Mutating an antibody Fv against Bacteroides lactoylglutathione lyase

The target is lactoylglutathione lyase from Bacteroides, possibly a single domain of it: MLENARFHHIGFAVNDIEKVKPEYVAGGYVVSETVIEPIQKVYVAYACREGFPTVELLQPLDETSPIVKILAKNGPTPYHICYAVDDIDEAMQELRARKFMPLAKPIPGHGLDDALMVFMFKKNVGLVQLAQIKE

The starting antibody Fv is: VH: EVQLVESGGGLVQPGGSLRLSCAASGFTLSDYTIHWVRQAPGKGLEWVAYIYEKVGVKSYADSVKGRFTISADTSKNTAYLQMNSLRAEDTAVYYCARFVFGGDEDDYFDYWGQGTLVTVSS VL: DIQMTQSPSSLSASVGDRVTITCRASQSINDNVAWYQQKPGKAPKLLIYSASSLASGVPSRFSGSRSGTDFTLTISSLQPEDFATYYCQQYFVLPFTFGQGTKVEIK

Predicted starting complex, target first:
Amino acid sequence: MLENARFHHIGFAVNDIEKVKPEYVAGGYVVSETVIEPIQKVYVAYACREGFPTVELLQPLDETSPIVKILAKNGPTPYHICYAVDDIDEAMQELRARKFMPLAKPIPGHGLDDALMVFMFKKNVGLVQLAQIKE
Amino acid sequence: EVQLVESGGGLVQPGGSLRLSCAASGFTLSDYTIHWVRQAPGKGLEWVAYIYEKVGVKSYADSVKGRFTISADTSKNTAYLQMNSLRAEDTAVYYCARFVFGGDEDDYFDYWGQGTLVTVSS
Amino acid sequence: DIQMTQSPSSLSASVGDRVTITCRASQSINDNVAWYQQKPGKAPKLLIYSASSLASGVPSRFSGSRSGTDFTLTISSLQPEDFATYYCQQYFVLPFTFGQGTKVEIK
């Protein structure tokens, strides 16, 4: 499954990115400025540390954000892994063969320099995000 | 035992609003994706919107985006389609349908309601 | 969006004939195709899913196949109750899209 994919980040839903940033900074992470993803209806920031998985912090933009239910049910929580792939259509075909379903059509991710991205879901496995980022 | 029953169709003027209901029985609505598919008189089928309440996601066809809102009330086991700014081209029979996907089983629309007619006319 | 180009738009056939309806997808969609039968005034009824799997309770005279992006519904021996409109549908990615339909008329 996705033999040519590379790890990109762990998506972590939070209620308030600005309250969380200092804990990551104290942990040696460099945290990006918070930006808006209007299509996904979230604020995002990336926490990076050499040798550690990158963490994408996500906060709801408003009550229409798809992560509102995740936060209401679980509190702050990791909820997806994003893989970088060379060809998102080919990667989607591989995951569809494994019975993952895309939750929407691929859209550009502003926090990923407008790389195409899509969330794929499989019952009992959870959410996987694909981002088209060529090597 | 599994049933989907649409209601709320009727005659409405252009620019008006209407709310359709899809009452589910024999299964828990939030465990499935629930879709609206419409069929204009004498025409083919057009996918309109879906909701996956369990995961909290929704999606809309471009033709209705910004005008229609899909929602669900799990306590009533019912999905809704709020239709605003209606146009003559929205005239159709509206079906709700259950789609099973995201598991190890095969995907497909396994149950459809009987449909409710929406007529948008002066 | 993925277009499903269905042909023919209509056909006339006799009871006992073999009927073939085709759909072409505008891109690769794996086996994520369903076929539906719709009679006037009724909701669509699932015939085939996953391109070739027969839905429960559907007569064995119906079959589906795939060759690349070309999908086929075959009725091996047409019966009077098969007078209907048939639709293919892709469910590979949203928005789900349907072929324009094939009306099968019995001579």

The site has a hydrophobic patch of Met101, Pro102, Leu103, Ala104 and Phe121, with a helix carrying Met92, Gln93 and Arg96 nearby. Lys69, Lys99, Lys105, Lys122 and Lys123 add positive charge. Antibody residues are labelled VH or VL and numbered sequentially along each chain; unlabelled residues belong to the target. All structures and changes in binding are computed predictions, not measurements. Each variant is built on the best design so far, called the template.

The first variant combines VH G56K and VH D106R. VH Gly56 grazes Pro66 and Lys69, while VH Asp106 forms a salt bridge with Lys99. Predicted affinity is far lower, and no reliable pose emerges. Both mutations put positive charge near lysines, so repulsion is a likely cause.

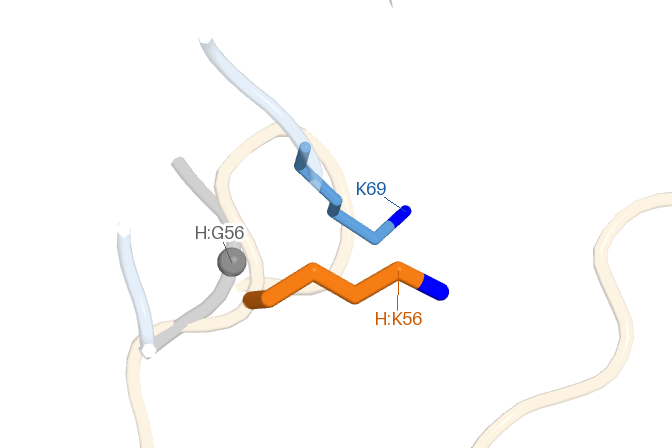
VH G56K near target Lys69, with the variant laid onto the template's pose, the old side chain gray, the new one orange and the target blue. Only one of the repeated predictions is pictured each time, with dashes for its possible hydrogen bonds; the description keeps to bonds found in a majority of the models.

Next come VH V55L and VH F99M. VH Val55 rests against Phe121, and VH Phe99 brushes Met101. The variant ranks better and becomes the template. VH Leu55 reaches Leu103 as well as Phe121, whereas VH Met99 makes no lasting contact. The larger leucine may cover the patch more fully, though neither mutation is tested alone.

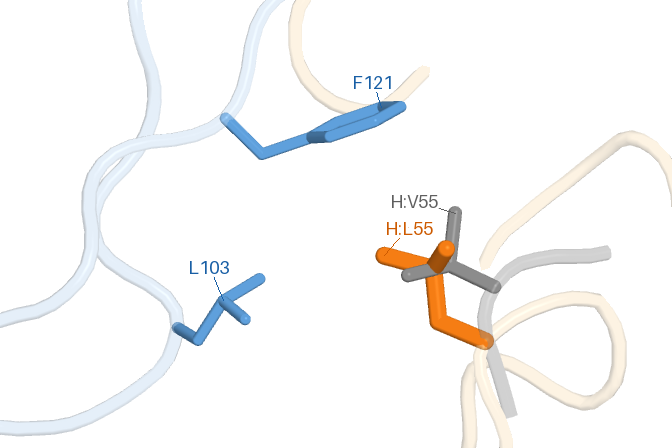
VH V55L with target Leu103 and Phe121.

VH F101E, VL F92Y and VL F96M replace three phenylalanines. VH Phe101 lies on Met101 and Leu103, VL Phe92 on Met92, Gln93 and Arg96, and VL Phe96 on Met101. This combination ranks far worse and cannot be placed with confidence. Burying glutamate against hydrophobic residues is a plausible cost, but the VL mutations may contribute.

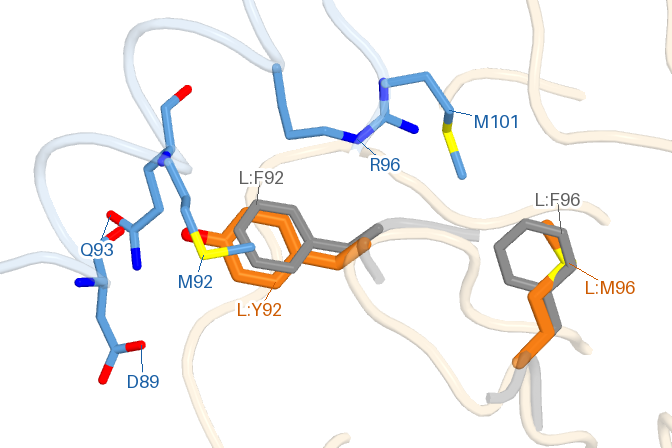
VL F92Y and F96M laid onto the template's pose, with target Met92, Gln93, Arg96 and Met101.

VL L94I changes the branching of a side chain that sits against Ala104. Predicted affinity is essentially unchanged, so the template stays. VL Ile94 only skims the loop from Met101 to Lys105, while VH Phe101 gains contact with Phe121. These shifts may offset each other.

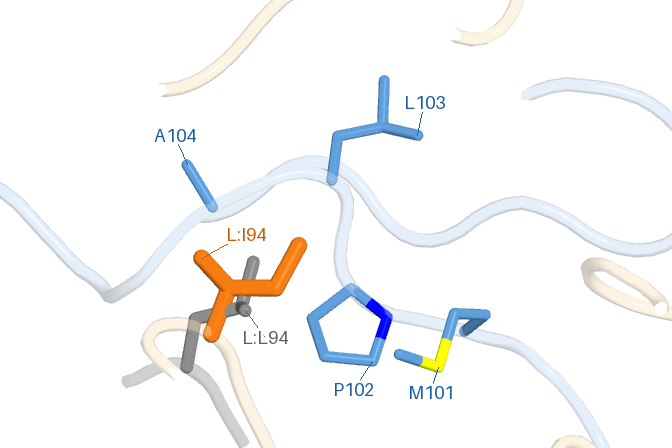
VL L94I beside target Met101 through Ala104.

VH G102R adds a long side chain where glycine makes a backbone-to-backbone hydrogen bond with Lys123. The variant ranks about the same and is not kept. VH Arg102 merely grazes Lys123, and packing rearranges: VH Phe101 trades Leu103 for Phe121, VL Phe96 leaves Met101, and VH Thr33 and VH Tyr50 settle onto the patch. The new packing may compensate for the lost bond.

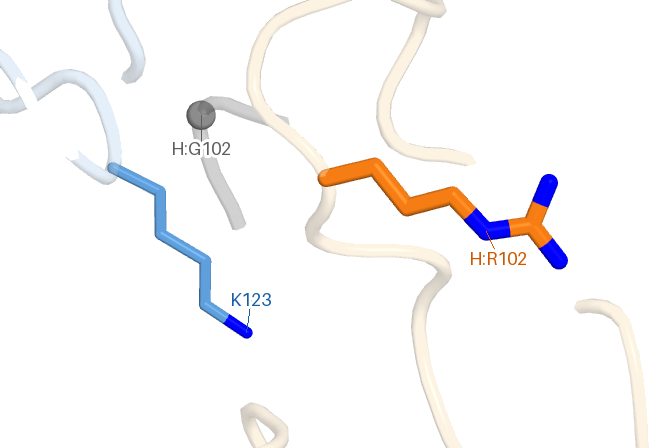
VH G102R near target Lys123, with the template laid onto the new pose.

VH Y50L is paired with VL N32S. VH Tyr50 hydrogen-bonds to the Leu103 backbone, and VL Asn32 lightly touches Arg96. The pair has far lower predicted affinity. VH Leu50 makes no stable contact, VL Ser32 still grazes Arg96, and VL Phe92 loses Met92. Removing the tyrosine's hydrogen bond is the likelier cause, although it is not isolated.

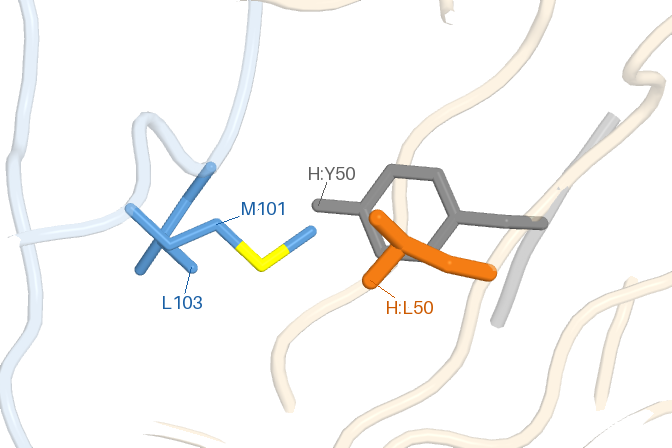
VH Y50L with target Met101 and Leu103.

VH F101I and VL L94W alter the phenylalanine on Met101 and Leu103 and the leucine on Ala104. The ranking hardly moves, and the template stands. VH Ile101 contacts Met101 and Phe121, while VL Trp94 spreads from Met101 to Ala104 and hydrogen-bonds to the Pro102 backbone. A gain at one position may mask a loss at the other.

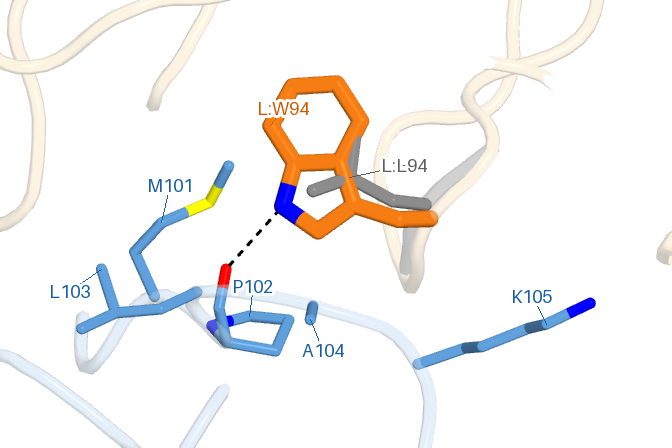
VL L94W along target Met101 through Lys105.

VH V100D puts an acid in place of a valine that has no persistent target contact. Predicted affinity is higher, and the mutation is carried forward. VH Asp100 forms a salt bridge with Lys123, the VH Asp31 backbone bonds to the same lysine, and VH Asp106 now also packs against Lys99. The benefit probably comes from giving an idle position a complementary charge.

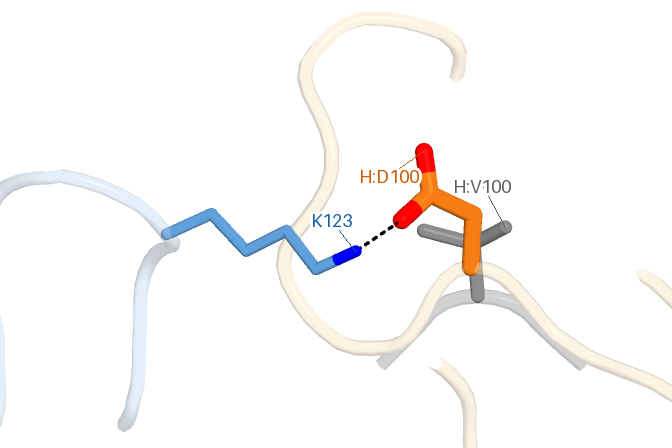
VH V100D with target Lys123.

VH F101Y adds a hydroxyl to the ring lying on Met101 and Leu103. It ranks worse. VH Tyr101 keeps both contacts and hydrogen-bonds to the Pro102 backbone, but VH Asp106 loses its packing against Lys99. Stripping water from the hydroxyl may cost more than the new bond returns.

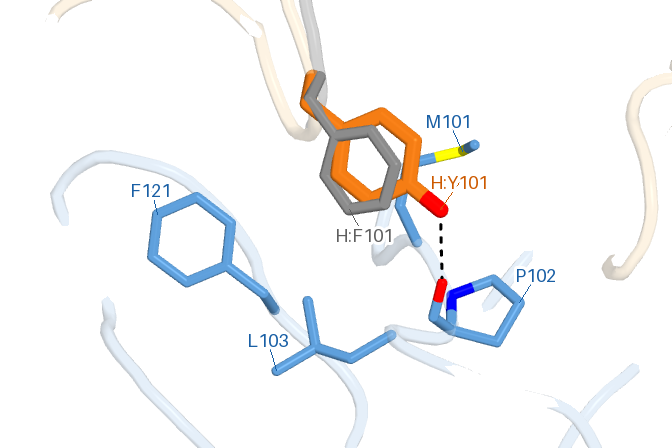
VH F101Y among target Met101, Pro102, Leu103 and Phe121.

VH G102E replaces the glycine whose backbone bonds to Lys123. The result is lower predicted affinity. VH Glu102 forms a salt bridge with Lys123, but the backbone bond disappears, VH Asp100 and VH Asp31 lose that lysine, and VH Phe101 leaves Leu103. The new acid seems to compete for a partner that is already engaged.

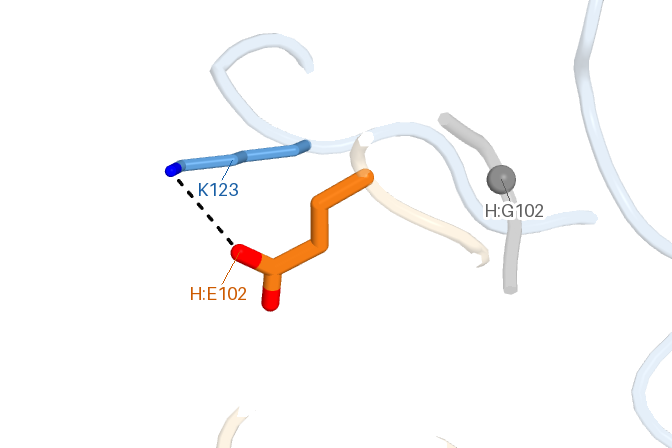
VH G102E near target Lys123, with the template laid onto the new pose.

VL N30Y changes an asparagine that lies against Gln93 and hydrogen-bonds to its backbone. This variant ranks worse than the template. VL Tyr30 only brushes Gln93, and VL Phe92 and VL Val93 both lose Met92, although VL Asn32 gains a bond to Arg96. The bulky ring probably disturbs the fit along the helix.

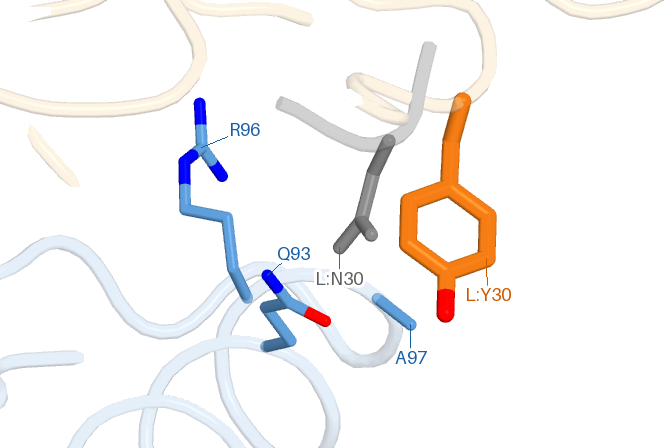
VL N30Y with target Gln93, Arg96 and Ala97.

VH T33S, VH K54E and VL L94I arrive together. VH Thr33 has no stable contact, VH Lys54 grazes Lys69, and VL Leu94 rests on Ala104. Predicted affinity is higher, and all three enter the template. VH Ser33 still makes no lasting contact, VH Glu54 skims Lys69 and Lys73, and VL Ile94 meets Met101. The VH Glu53 backbone also bonds to Lys69, and VH Phe101 adds Phe121. Since VL L94I alone was neutral on an earlier template, reversing the charge near the lysines is a plausible but unproven explanation.

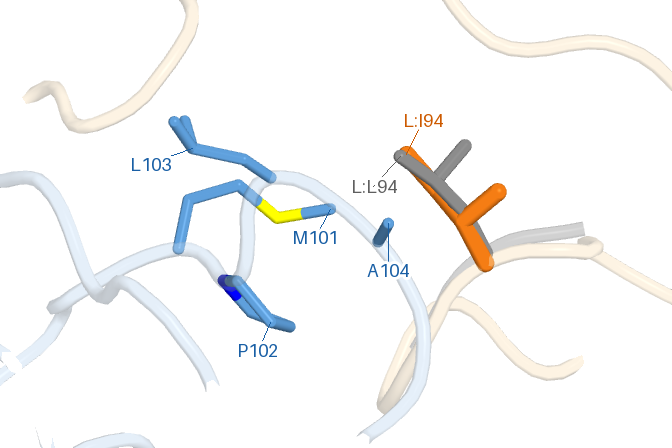
VL L94I with target Met101, Pro102, Leu103 and Ala104.

VH Y52N removes a ring that leans on Phe121. Predicted affinity stays about level, and the template keeps its tyrosine. VH Asn52 has no persistent contact, suggesting that the ring's packing contributes little.

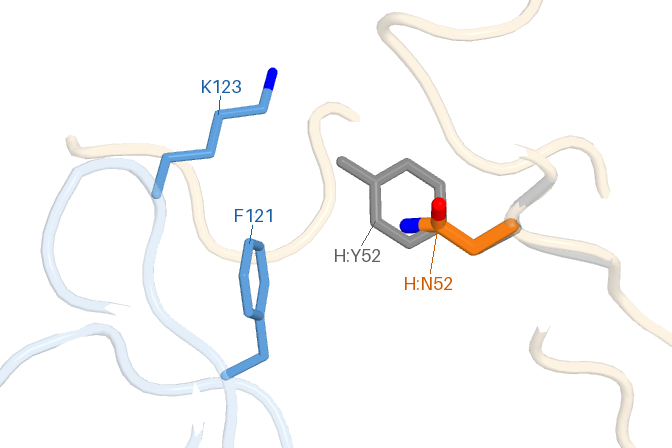
VH Y52N with target Phe121 and Lys123.

VH G102P, VH D106Y and VL Y91R change the glycine bonded to Lys123, the aspartate paired with Lys99, and a tyrosine whose backbone bonds to Arg96. The variant ranks far worse. Both backbone bonds survive and VH Pro102 meets Met101 and Phe121, but VH Tyr106 loses Lys99, VH Phe101 leaves Phe121, and VL Ile94 leaves Met101. The missing salt bridge and a new positive charge near Arg96 may both matter.

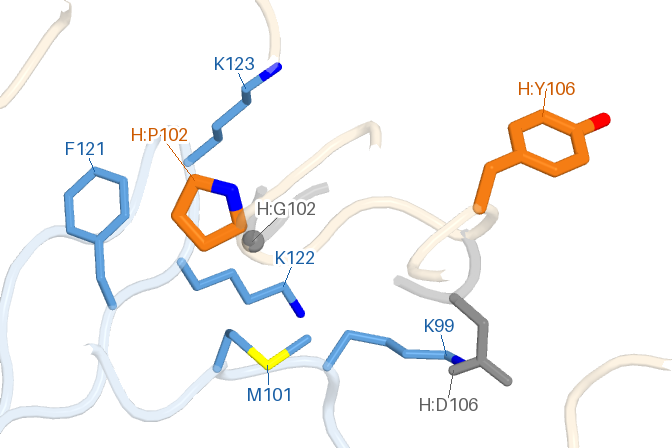
VH G102P and D106Y with target Lys99, Met101, Phe121, Lys122 and Lys123.

The best design carries VH T33S, K54E, V55L, F99M and V100D, plus VL L94I. It ranks far better than the start, with a confidently predicted interface: VH: EVQLVESGGGLVQPGGSLRLSCAASGFTLSDYSIHWVRQAPGKGLEWVAYIYEELGVKSYADSVKGRFTISADTSKNTAYLQMNSLRAEDTAVYYCARMDFGGDEDDYFDYWGQGTLVTVSS VL: DIQMTQSPSSLSASVGDRVTITCRASQSINDNVAWYQQKPGKAPKLLIYSASSLASGVPSRFSGSRSGTDFTLTISSLQPEDFATYYCQQYFVIPFTFGQGTKVEIK

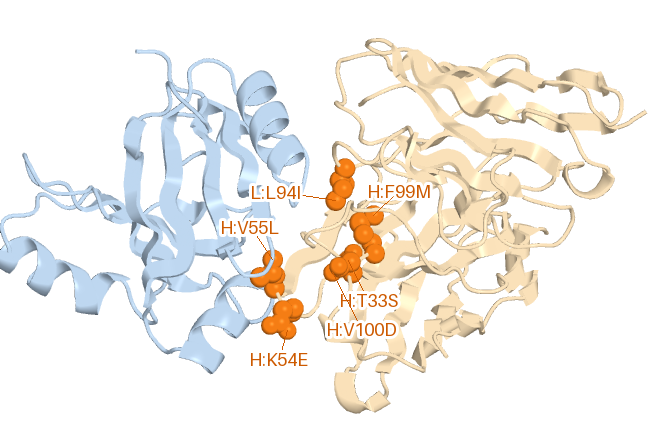
The final complex, with the target pale blue, the antibody pale orange and the mutated side chains as orange spheres.

The predictions favor a hydrophobic center bordered by acids. VH Phe101, VH Leu55, VL Ile94 and VL Phe96 cover the patch, and VL Phe92 lies along the helix. VH Tyr50 and VL Asn30 supply polar groups that bond to the target backbone. VH Asp100, VH Asp106, VH Asp107 and VH Glu53 pair with Lys123, Lys99, Arg96 and Lys69, respectively. The predictions disfavor polar groups at VH 101, a bulky ring at VL 30, and an acid at VH 102 competing for Lys123. Replacing VH Tyr50 or VH Asp106 also looks costly, though that evidence comes only from combined mutations.